Scientist: The target's only tryptophan sits near one end of a helical site rich in glutamate and lysine. The protein is a MazG-like NTP pyrophosphohydrolase domain from a Chlorobiota bacterium, and its sequence is: MVDEAKELIDTIHGKGTDIQDAFRAYQDTHFIKRTPEFFCLELCGEAGELANLEKKLWKGKDIPLEDVESEIADVYIALHNYANARGISLEKVVREKLAKIEQKRSKHQQDGTIY

Our starting design is a 94-residue minibinder: GLTVANFSSEEAYKKAQDLADFFQDIVENAEELGVDEADLAVSELLLKQLNFVMAYIEKYPELEQDDEVKRKILKIIDNAEDNKDDIEEERRRR

Folding the sequences together gives this model.
């Protein structure tokens, strides 16, 4: 495992859980209870809009950076609310996935192939 | 157009279905239609999202009582309509 992968995994440790718990407390205290499907619907909409904005940028359209910032924030929020509604620990699953990604990246490096 | 104020699940479903049919045609016939890779990629994403919207409306018929659900559905539909209009305009210009 390269130093950068270890540092990323170690940086996430503990911090991801704190953020996700804060989202849960805010949502549970001040909003009505929502199904996972509600947050998945929201996540789809925000990701779709982000993709649309990015496509417009590719085509040279004048898209204010503020619009992109707003959508990426909404994606981040919806992701956390979805994970909480499903009882998924983002910290745990992301750290596990990053370890697998680094294994695959390292294998490609050893084999002289692109990942 | 369809808004939170005039929202009807039947009309939202119909719009989502019509848009899904449009993007299905794009996905199936992109090269023949002269649709570029960026438009194809977004079309594939939107098709999946519109199918999810239709399934959501079927599962939660009482959604007309919930303005936030309406807003989230309309965000997907409105984005899809914007993309359809852009693709159609680009094709007319060729």
């Amino acid at each position: 495992m390269v130093d950068e992968a270890k540092e990323l995994i170690d940086t996430i440790h503990g911090k991801g859980t704190d953020i996700q718990d804060a989202f849960r407390a805010y949502q549970d205290t001040h909003f009505i209870k929502r199904t996972p499907e509600f947050f998945c619907l929201e996540l789809c909409g925000e990701a779709g809009e982000l993709a649309n904005l990015e496509k417009k940028l590719w085509k040279g359209k004048d898209i204010p950076l503020e619009d992109v910032e707003s959508e990426i924030a909404d994606v981040y929020i919806a992701l956390h609310n979805y994970a909480n509604a499903r009882g998924i620990s983002l910290e745990k699953v992301v750290r596990e996935k990053l370890a697998k990604i680094e294994q695959k990246r390292s294998k490609h490096q050893q084999d002289g192939t692109i990942y | 157009g369809l808004t939170v104020a005039n929202f009807s699940s039947e009309e939202a479903y119909k719009k989502a279905q019509d848009l899904a049919d449009f993007f299905q045609d794009i996905v199936e016939n992109a090269e023949e239609l002269g649709v570029d890779e960026a438009d194809l990629a977004v079309s594939e994403l939107l098709l999946k999202q519109l199918n999810f919207v239709m399934a959501y409306i079927e599962k939660y018929p009482e959604l007309e009582q919930d303005d936030e659900v309406k807003r989230k559905i309309l965000k997907i539909i409105d984005n899809a309509e914007d993309n359809k209009d852009d693709i159609e305009e680009e094709r007319r210009r060729r």

Colleague: Its second and third helices lie along that site. Every structure and outcome here is computed, and none rests on a binding measurement. Substitutions are always in the binder, and each variant is compared with the template, the best design so far.

Scientist: Take D66→F, N79→G, D82→E and E90→K. D66 pairs with target R34, N79 hydrogen-bonds to G48 and N52, D82 meets N52 and K56, and E90 pairs with K59.

Colleague: The calculation strongly disfavors this variant and cannot place it reliably. Losing acids opposite basic target residues may contribute, as may putting glycine in a helix.

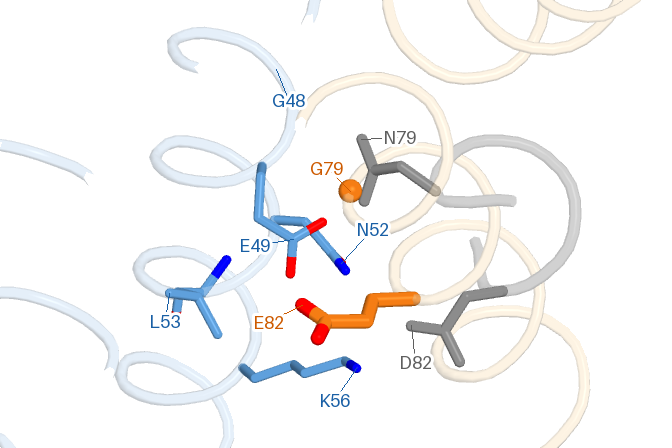
N79→G and D82→E overlaid on the template's pose near target G48, N52 and K56, with old side chains gray, new ones orange and target residues blue. Only one of the repeated predictions is pictured each time, with dashes for its possible hydrogen bonds; the text counts only contacts that most of the models share.

Scientist: What about S8→D, E31→D, I76→Q and R91→K? Only I76 has a steady contact, with target G45.

Colleague: Predicted binding is essentially unchanged, so the template stays. Q76 adds a hydrogen bond to the target's L41 backbone, while binder K75 loses some packing, perhaps offsetting it.

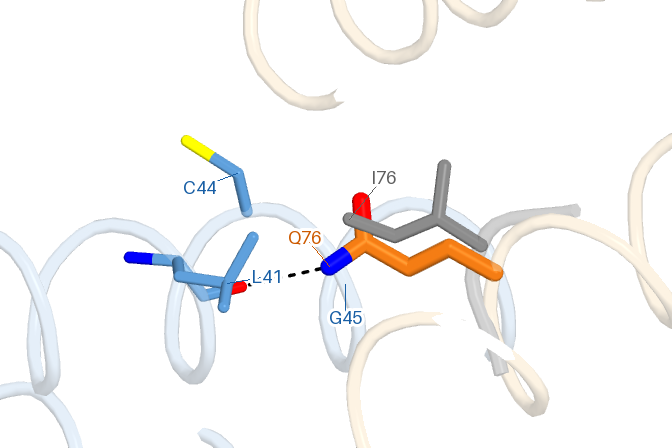
I76→Q beside target L41, C44 and G45.

Scientist: And A38→S, K72→E and D86→E? A38 touches the target's tryptophan, W58. K72 lies across target F38 and L41 and pairs with E42, and D86 pairs with K61.

Colleague: This is expected to be a weaker binder. E72 keeps the packing but brings negative charge close to target E42 and E46. That repulsion probably outweighs the salt bridge E86 adds with target K55.

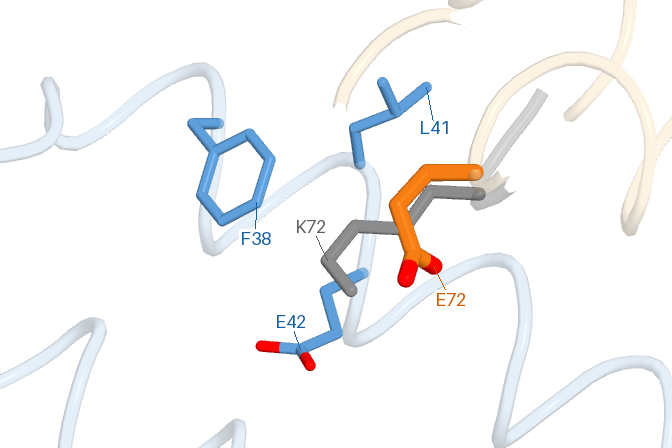
K72→E facing target F38, L41 and E42.

Scientist: Consider L46→H with Q49→H. L46 has no steady partner, while Q49 rests against target C44 and hydrogen-bonds to its backbone.

Colleague: The pair is predicted to boost binding and joins the template. H49 preserves the C44 contacts, and H46 reaches target G48 and hydrogen-bonds to N52. Binder N79 shifts to the target's G45 backbone. Glycine leaves room for a ring to approach, which may suit H46, though neither histidine is tested alone.

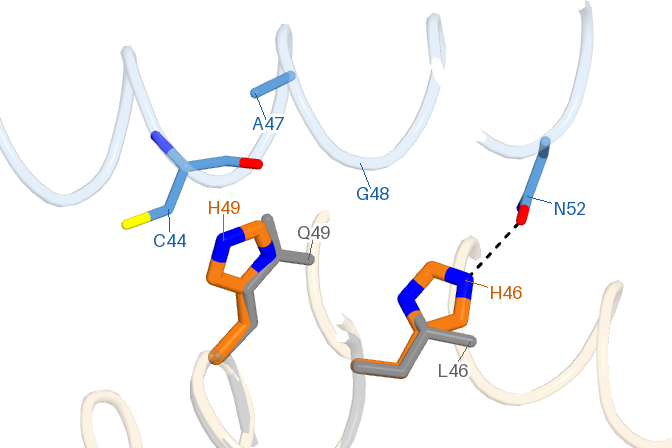
L46→H and Q49→H near target C44, G48 and N52.

Scientist: How do F52→Y, Y56→F, K72→T and E90→V fare? F52 covers target C40 and L41, Y56 covers E37 and L41, K72 spans F38, L41 and E42, and E90 pairs with K59.

Colleague: They are disfavored by the calculation. Y52 gains a hydrogen bond to the target's E37 backbone and F56 reaches F38, but T72 leaves F38 and V90 loses its partner. Those losses could mask a gain from the rings.

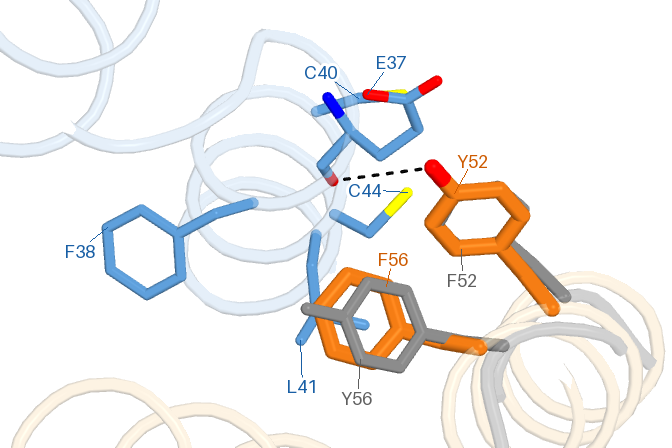
F52→Y and Y56→F around target E37, F38, C40 and L41.

Scientist: Now A38→M, H49→F, V69→W and N79→K. A38 grazes target K55 and W58, H49 bonds to C44, V69 touches F38, and N79 nestles along G45, G48, E49 and N52.

Colleague: Expect a much weaker binder, for which no trustworthy pose emerges. Each new side chain is larger, so crowding is plausible, and F49 cannot offer histidine's hydrogen bond.

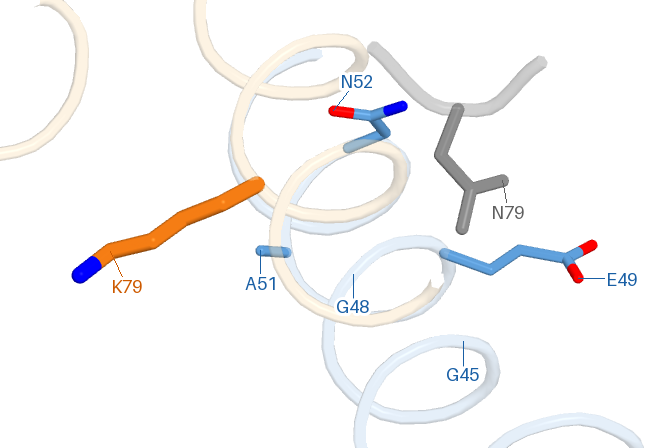
N79→K overlaid on the template's pose near target G45, G48, E49 and N52.

Scientist: What of D39→E and I73→L? D39 pairs with target K55 and K59, and I73 touches L41.

Colleague: Together they are predicted to diminish binding. Both salt bridges and the L41 contact survive, so the contacts don't explain it.

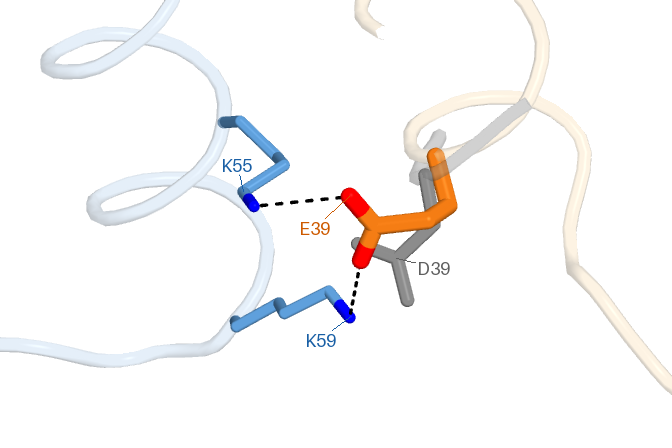
D39→E with target K55 and K59.

Scientist: Try V42→E, Y60→W, V69→R and K75→R. V42 touches target K55, Y60 touches E37 and V69 touches F38. K75 lies over G45 and pairs with E46, E49 and E71.

Colleague: That combination is heavily disfavored by the calculation. R69 pairs with target E37 but approaches the like-charged R34, R75 loses the E49 salt bridge, and binder H46 slips off target G48. Local repulsion and a disturbed fit may both matter.

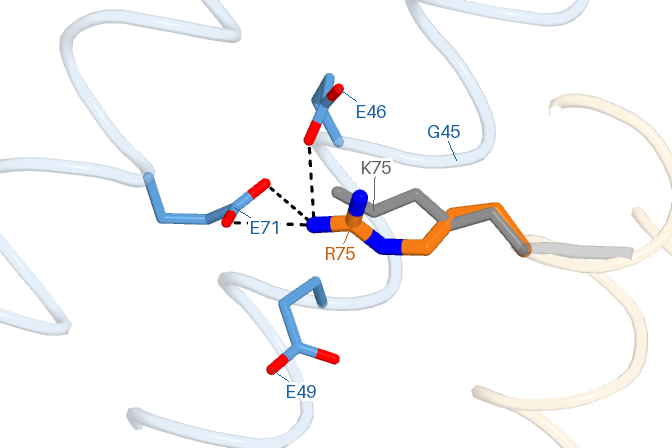
K75→R among target G45, E46, E49 and E71.

Scientist: Then D36→Q, F52→I, D66→E and V69→E? D36 pairs with target K59 and D66 with R34, while F52 covers C40 and L41 and V69 touches F38.

Colleague: The result is expected to be a weaker binder. E66 and E69 keep their partners, but Q36 gives up its salt bridge and I52 only skims target L41 and C44. Isoleucine probably covers this nonpolar patch less well than a ring.

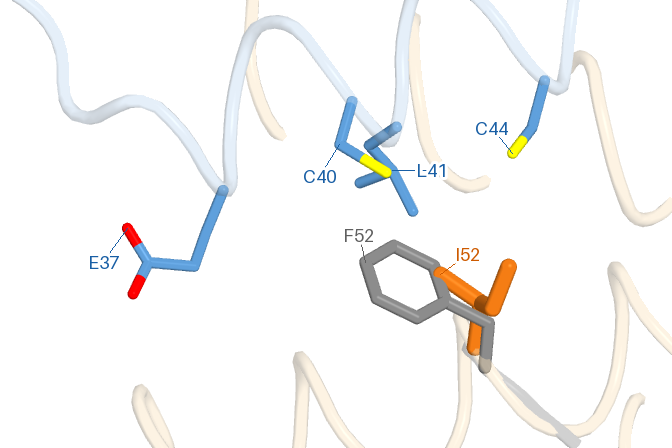
I52 in place of F52 near target C40, L41 and C44.

Scientist: Suppose we have L45→N, I76→M, I87→P and E90→R. L45 brushes target A47, G48 and A51, and I87 brushes K55. I76 sits against L41, C44 and G45, and E90 pairs with K59.

Colleague: These are predicted to diminish binding sharply. M76 retains its contacts, but the other new residues have no steady ones. Proline may distort the third helix, and arginine is a poor match for the target's lysines.

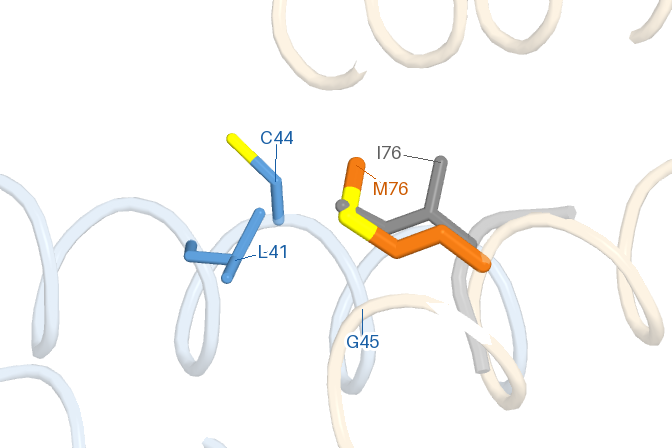
I76→M against target L41, C44 and G45.

Scientist: What happens with V42→D, K72→S and D86→E? V42 touches target K55, K72 spans F38, L41 and E42, and D86 just reaches K55 and K56.

Colleague: The calculation disfavors them. Both new acids pair with target K55, yet S72 keeps only L41, and binder E68 sits near the like-charged target E42. Added salt bridges apparently don't compensate for losing the long lysine.

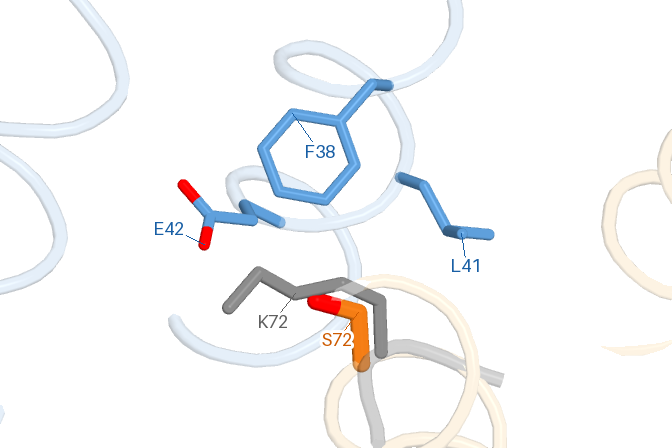
K72→S opposite target F38, L41 and E42.

Scientist: How about A5→D, H46→L, K75→R and N79→L? A5 has no steady contact. H46 meets target G48 and N52, K75 pairs with E46, E49 and E71, and N79 bonds to the G45 backbone.

Colleague: Weaker binding is expected. R75 keeps the salt bridges but not the packing, L46 disengages, and L79 cannot make asparagine's side-chain hydrogen bond. This stretch of the target seems to prefer polar partners.

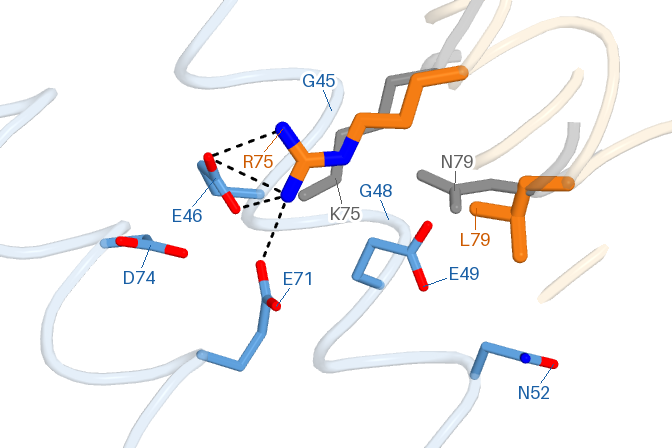
K75→R and N79→L near target G45, E46, E49, N52 and E71.

Scientist: Take D36→Y, D39→Y, F52→W and K59→S. Both aspartates pair with target K59, and D39 also with K55. F52 covers target C40 and L41, and the binder's own K59 pairs with target E37.

Colleague: They are predicted to diminish binding greatly, and the binder's placement becomes uncertain. Stripping charges from both ends of the interface is a likely cause, so the tryptophan cannot be judged separately.

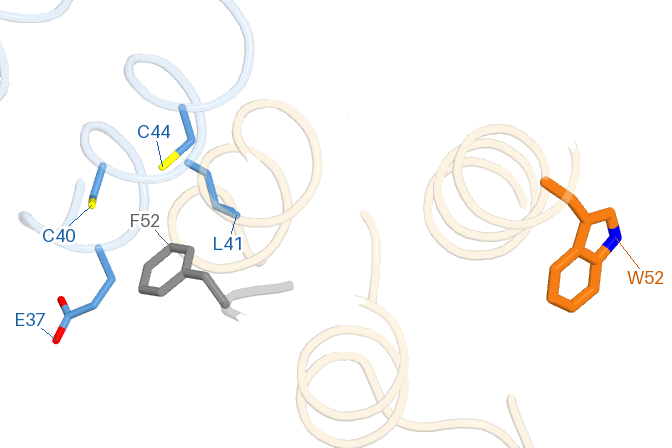
F52→W overlaid on the template's pose near target E37, C40, L41 and C44.

Scientist: And V4→L, I76→V and N83→L? V4 has no steady partner, I76 sits against target L41, C44 and G45, and N83 hydrogen-bonds to K55.

Colleague: This variant is favored by the calculation and becomes the template. V76 touches only target C44, L83 brushes N52 and K55, and binder D86 gains a salt bridge with K55. A smaller residue at 76 might let the helices settle, but the contacts offer no clear explanation.

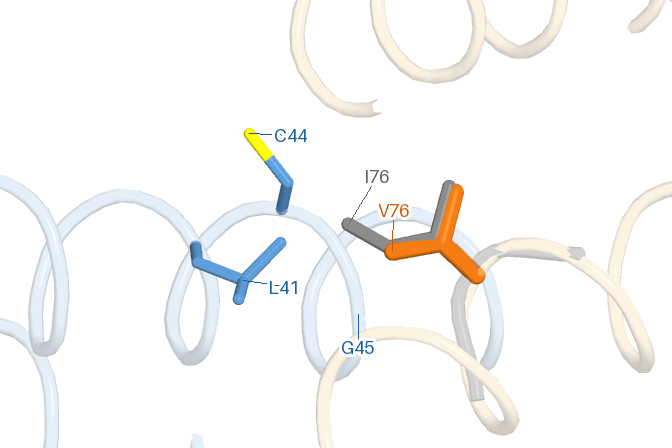
I76→V beside target L41, C44 and G45.

Scientist: Consider D36→S, K72→I and E90→S. D36 pairs with target K59, E90 with K55 and K59, and K72 pairs with E42 while covering F38 and L41.

Colleague: The variant is expected to be a far weaker binder. I72 keeps the packing without the charge, S36 loses contact, and S90 manages only a hydrogen bond to target K59. Binder D86 picks up that lysine, but D39 releases it. Packing alone seems unable to replace the charge pairs.

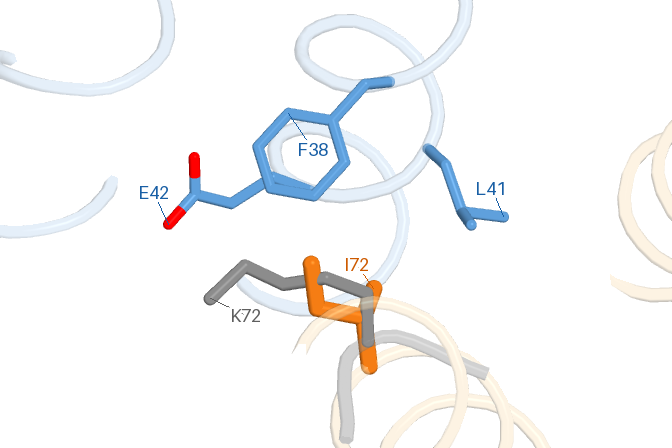
K72→I against target F38, L41 and E42.

Scientist: What about K72→F with N79→Y? K72 has those same contacts, and N79 bonds to the target's G45 backbone beside G48, E49 and N52.

Colleague: The calculation disfavors this pair by a wide margin. F72 lies against the same residues without a salt bridge, Y79 loses the G45 bond, and binder K75 parts from target E49. The rings probably cost polar contacts without adding useful packing.

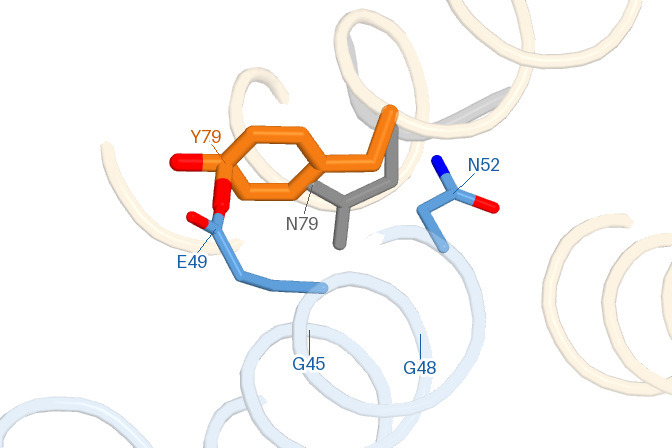
N79→Y near target G45, G48, E49 and N52.

Scientist: Now S9→F, A41→S, E44→K and F52→Y. Only F52 has steady contacts, with target C40 and L41.

Colleague: These are predicted to boost binding, and all enter the template. Y52 hydrogen-bonds to the target's E37 backbone and extends its packing to C44, while binder Y56 reaches target F38. Tyrosine is the likeliest contributor, though it isn't isolated. Its earlier appearance came with losses at binder positions 72 and 90, which may explain the different outcome.

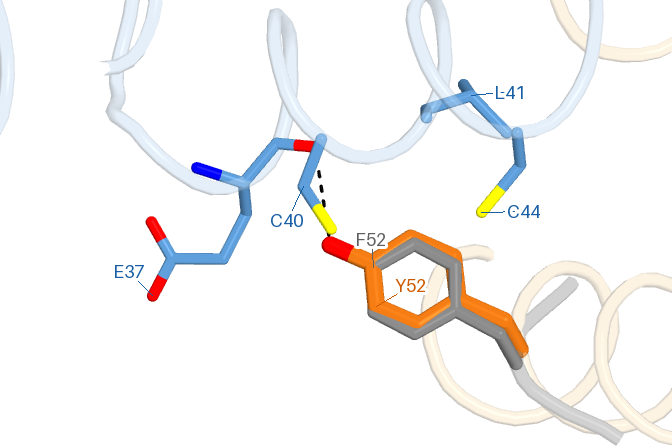
F52→Y with target E37, C40, L41 and C44.

Scientist: What do H46→L, H49→Q and Y52→F do? These restore starting residues where H46 meets target G48 and N52, H49 bonds to C44, and Y52 bonds to E37.

Colleague: The reversion is expected to be a weaker binder. Q49 keeps the C44 contacts, but L46 and F52 lose the hydrogen bonds to target N52 and E37. That supports these rings as a group, without ranking them.

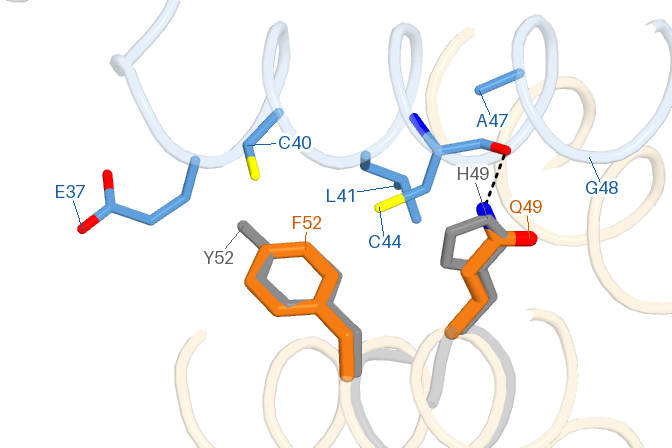
Y52→F and H49→Q near target E37, C40, L41 and C44.

Scientist: And H46→R, Y60→W, K75→E and D82→E? H46 meets target G48 and N52, Y60 hydrogen-bonds to E37, K75 pairs with E46, E49 and E71, and D82 pairs with K56.

Colleague: They are strongly disfavored by the calculation. R46 and E82 keep their partners, but W60 loses its hydrogen bond, and E75 faces the glutamates that lysine paired with. That repulsion is probably the main cost.

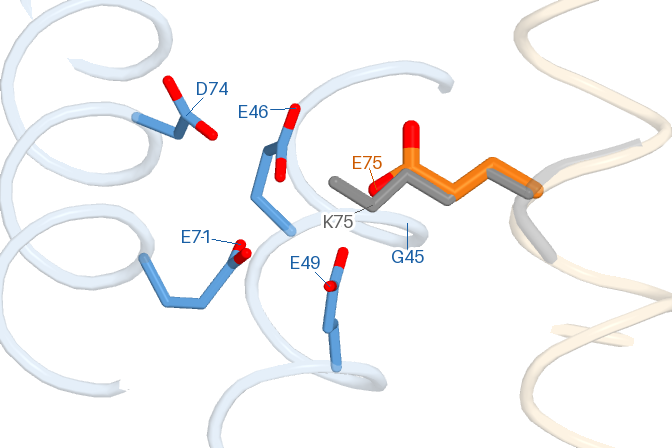
K75→E among target E46, E49 and E71.

Scientist: Which design comes out best overall?

Colleague: The template carrying V4→L, S9→F, A41→S, E44→K, L46→H, Q49→H, F52→Y, I76→V and N83→L. It is predicted to bind far more strongly than the start, with a confidently modelled interface. Its sequence is: GLTLANFSFEEAYKKAQDLADFFQDIVENAEELGVDEADLSVSKLHLKHLNYVMAYIEKYPELEQDDEVKRKILKVIDNAEDLKDDIEEERRRR

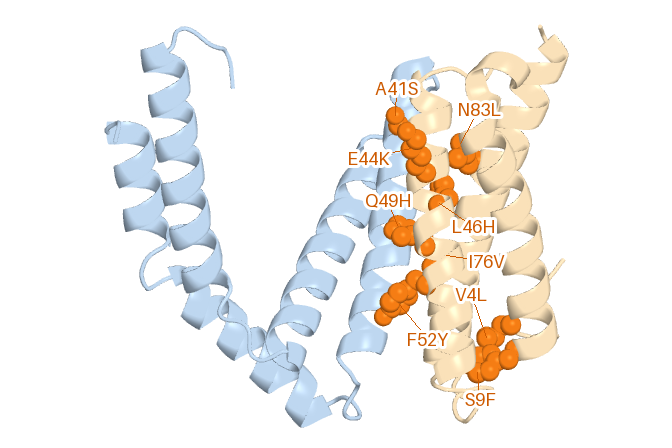
The final complex, with the target pale blue, the binder pale orange and side chains that differ from the start as orange spheres.

Scientist: So what does this target want from a binder?

Colleague: The predictions favor rings that both pack and hydrogen-bond along the binder's second helix. H46 serves target G48 and N52, H49 serves C44, and Y52 covers C40 and L41 while bonding to the E37 backbone, with binder Y56 and Y60 alongside. On the third helix, they favor a compact valine at 76 and a small polar asparagine at 79, facing the target around C44 and G45.

They also favor matched charges: binder lysines at 72 and 75 for the target's glutamates, and acids at 36, 39 and 90 for target K55 and K59. Most of this evidence comes from combined substitutions, but it argues against reversing or removing those charges, shortening the side chain at 72, putting bulky residues at 79, or placing proline within the third helix.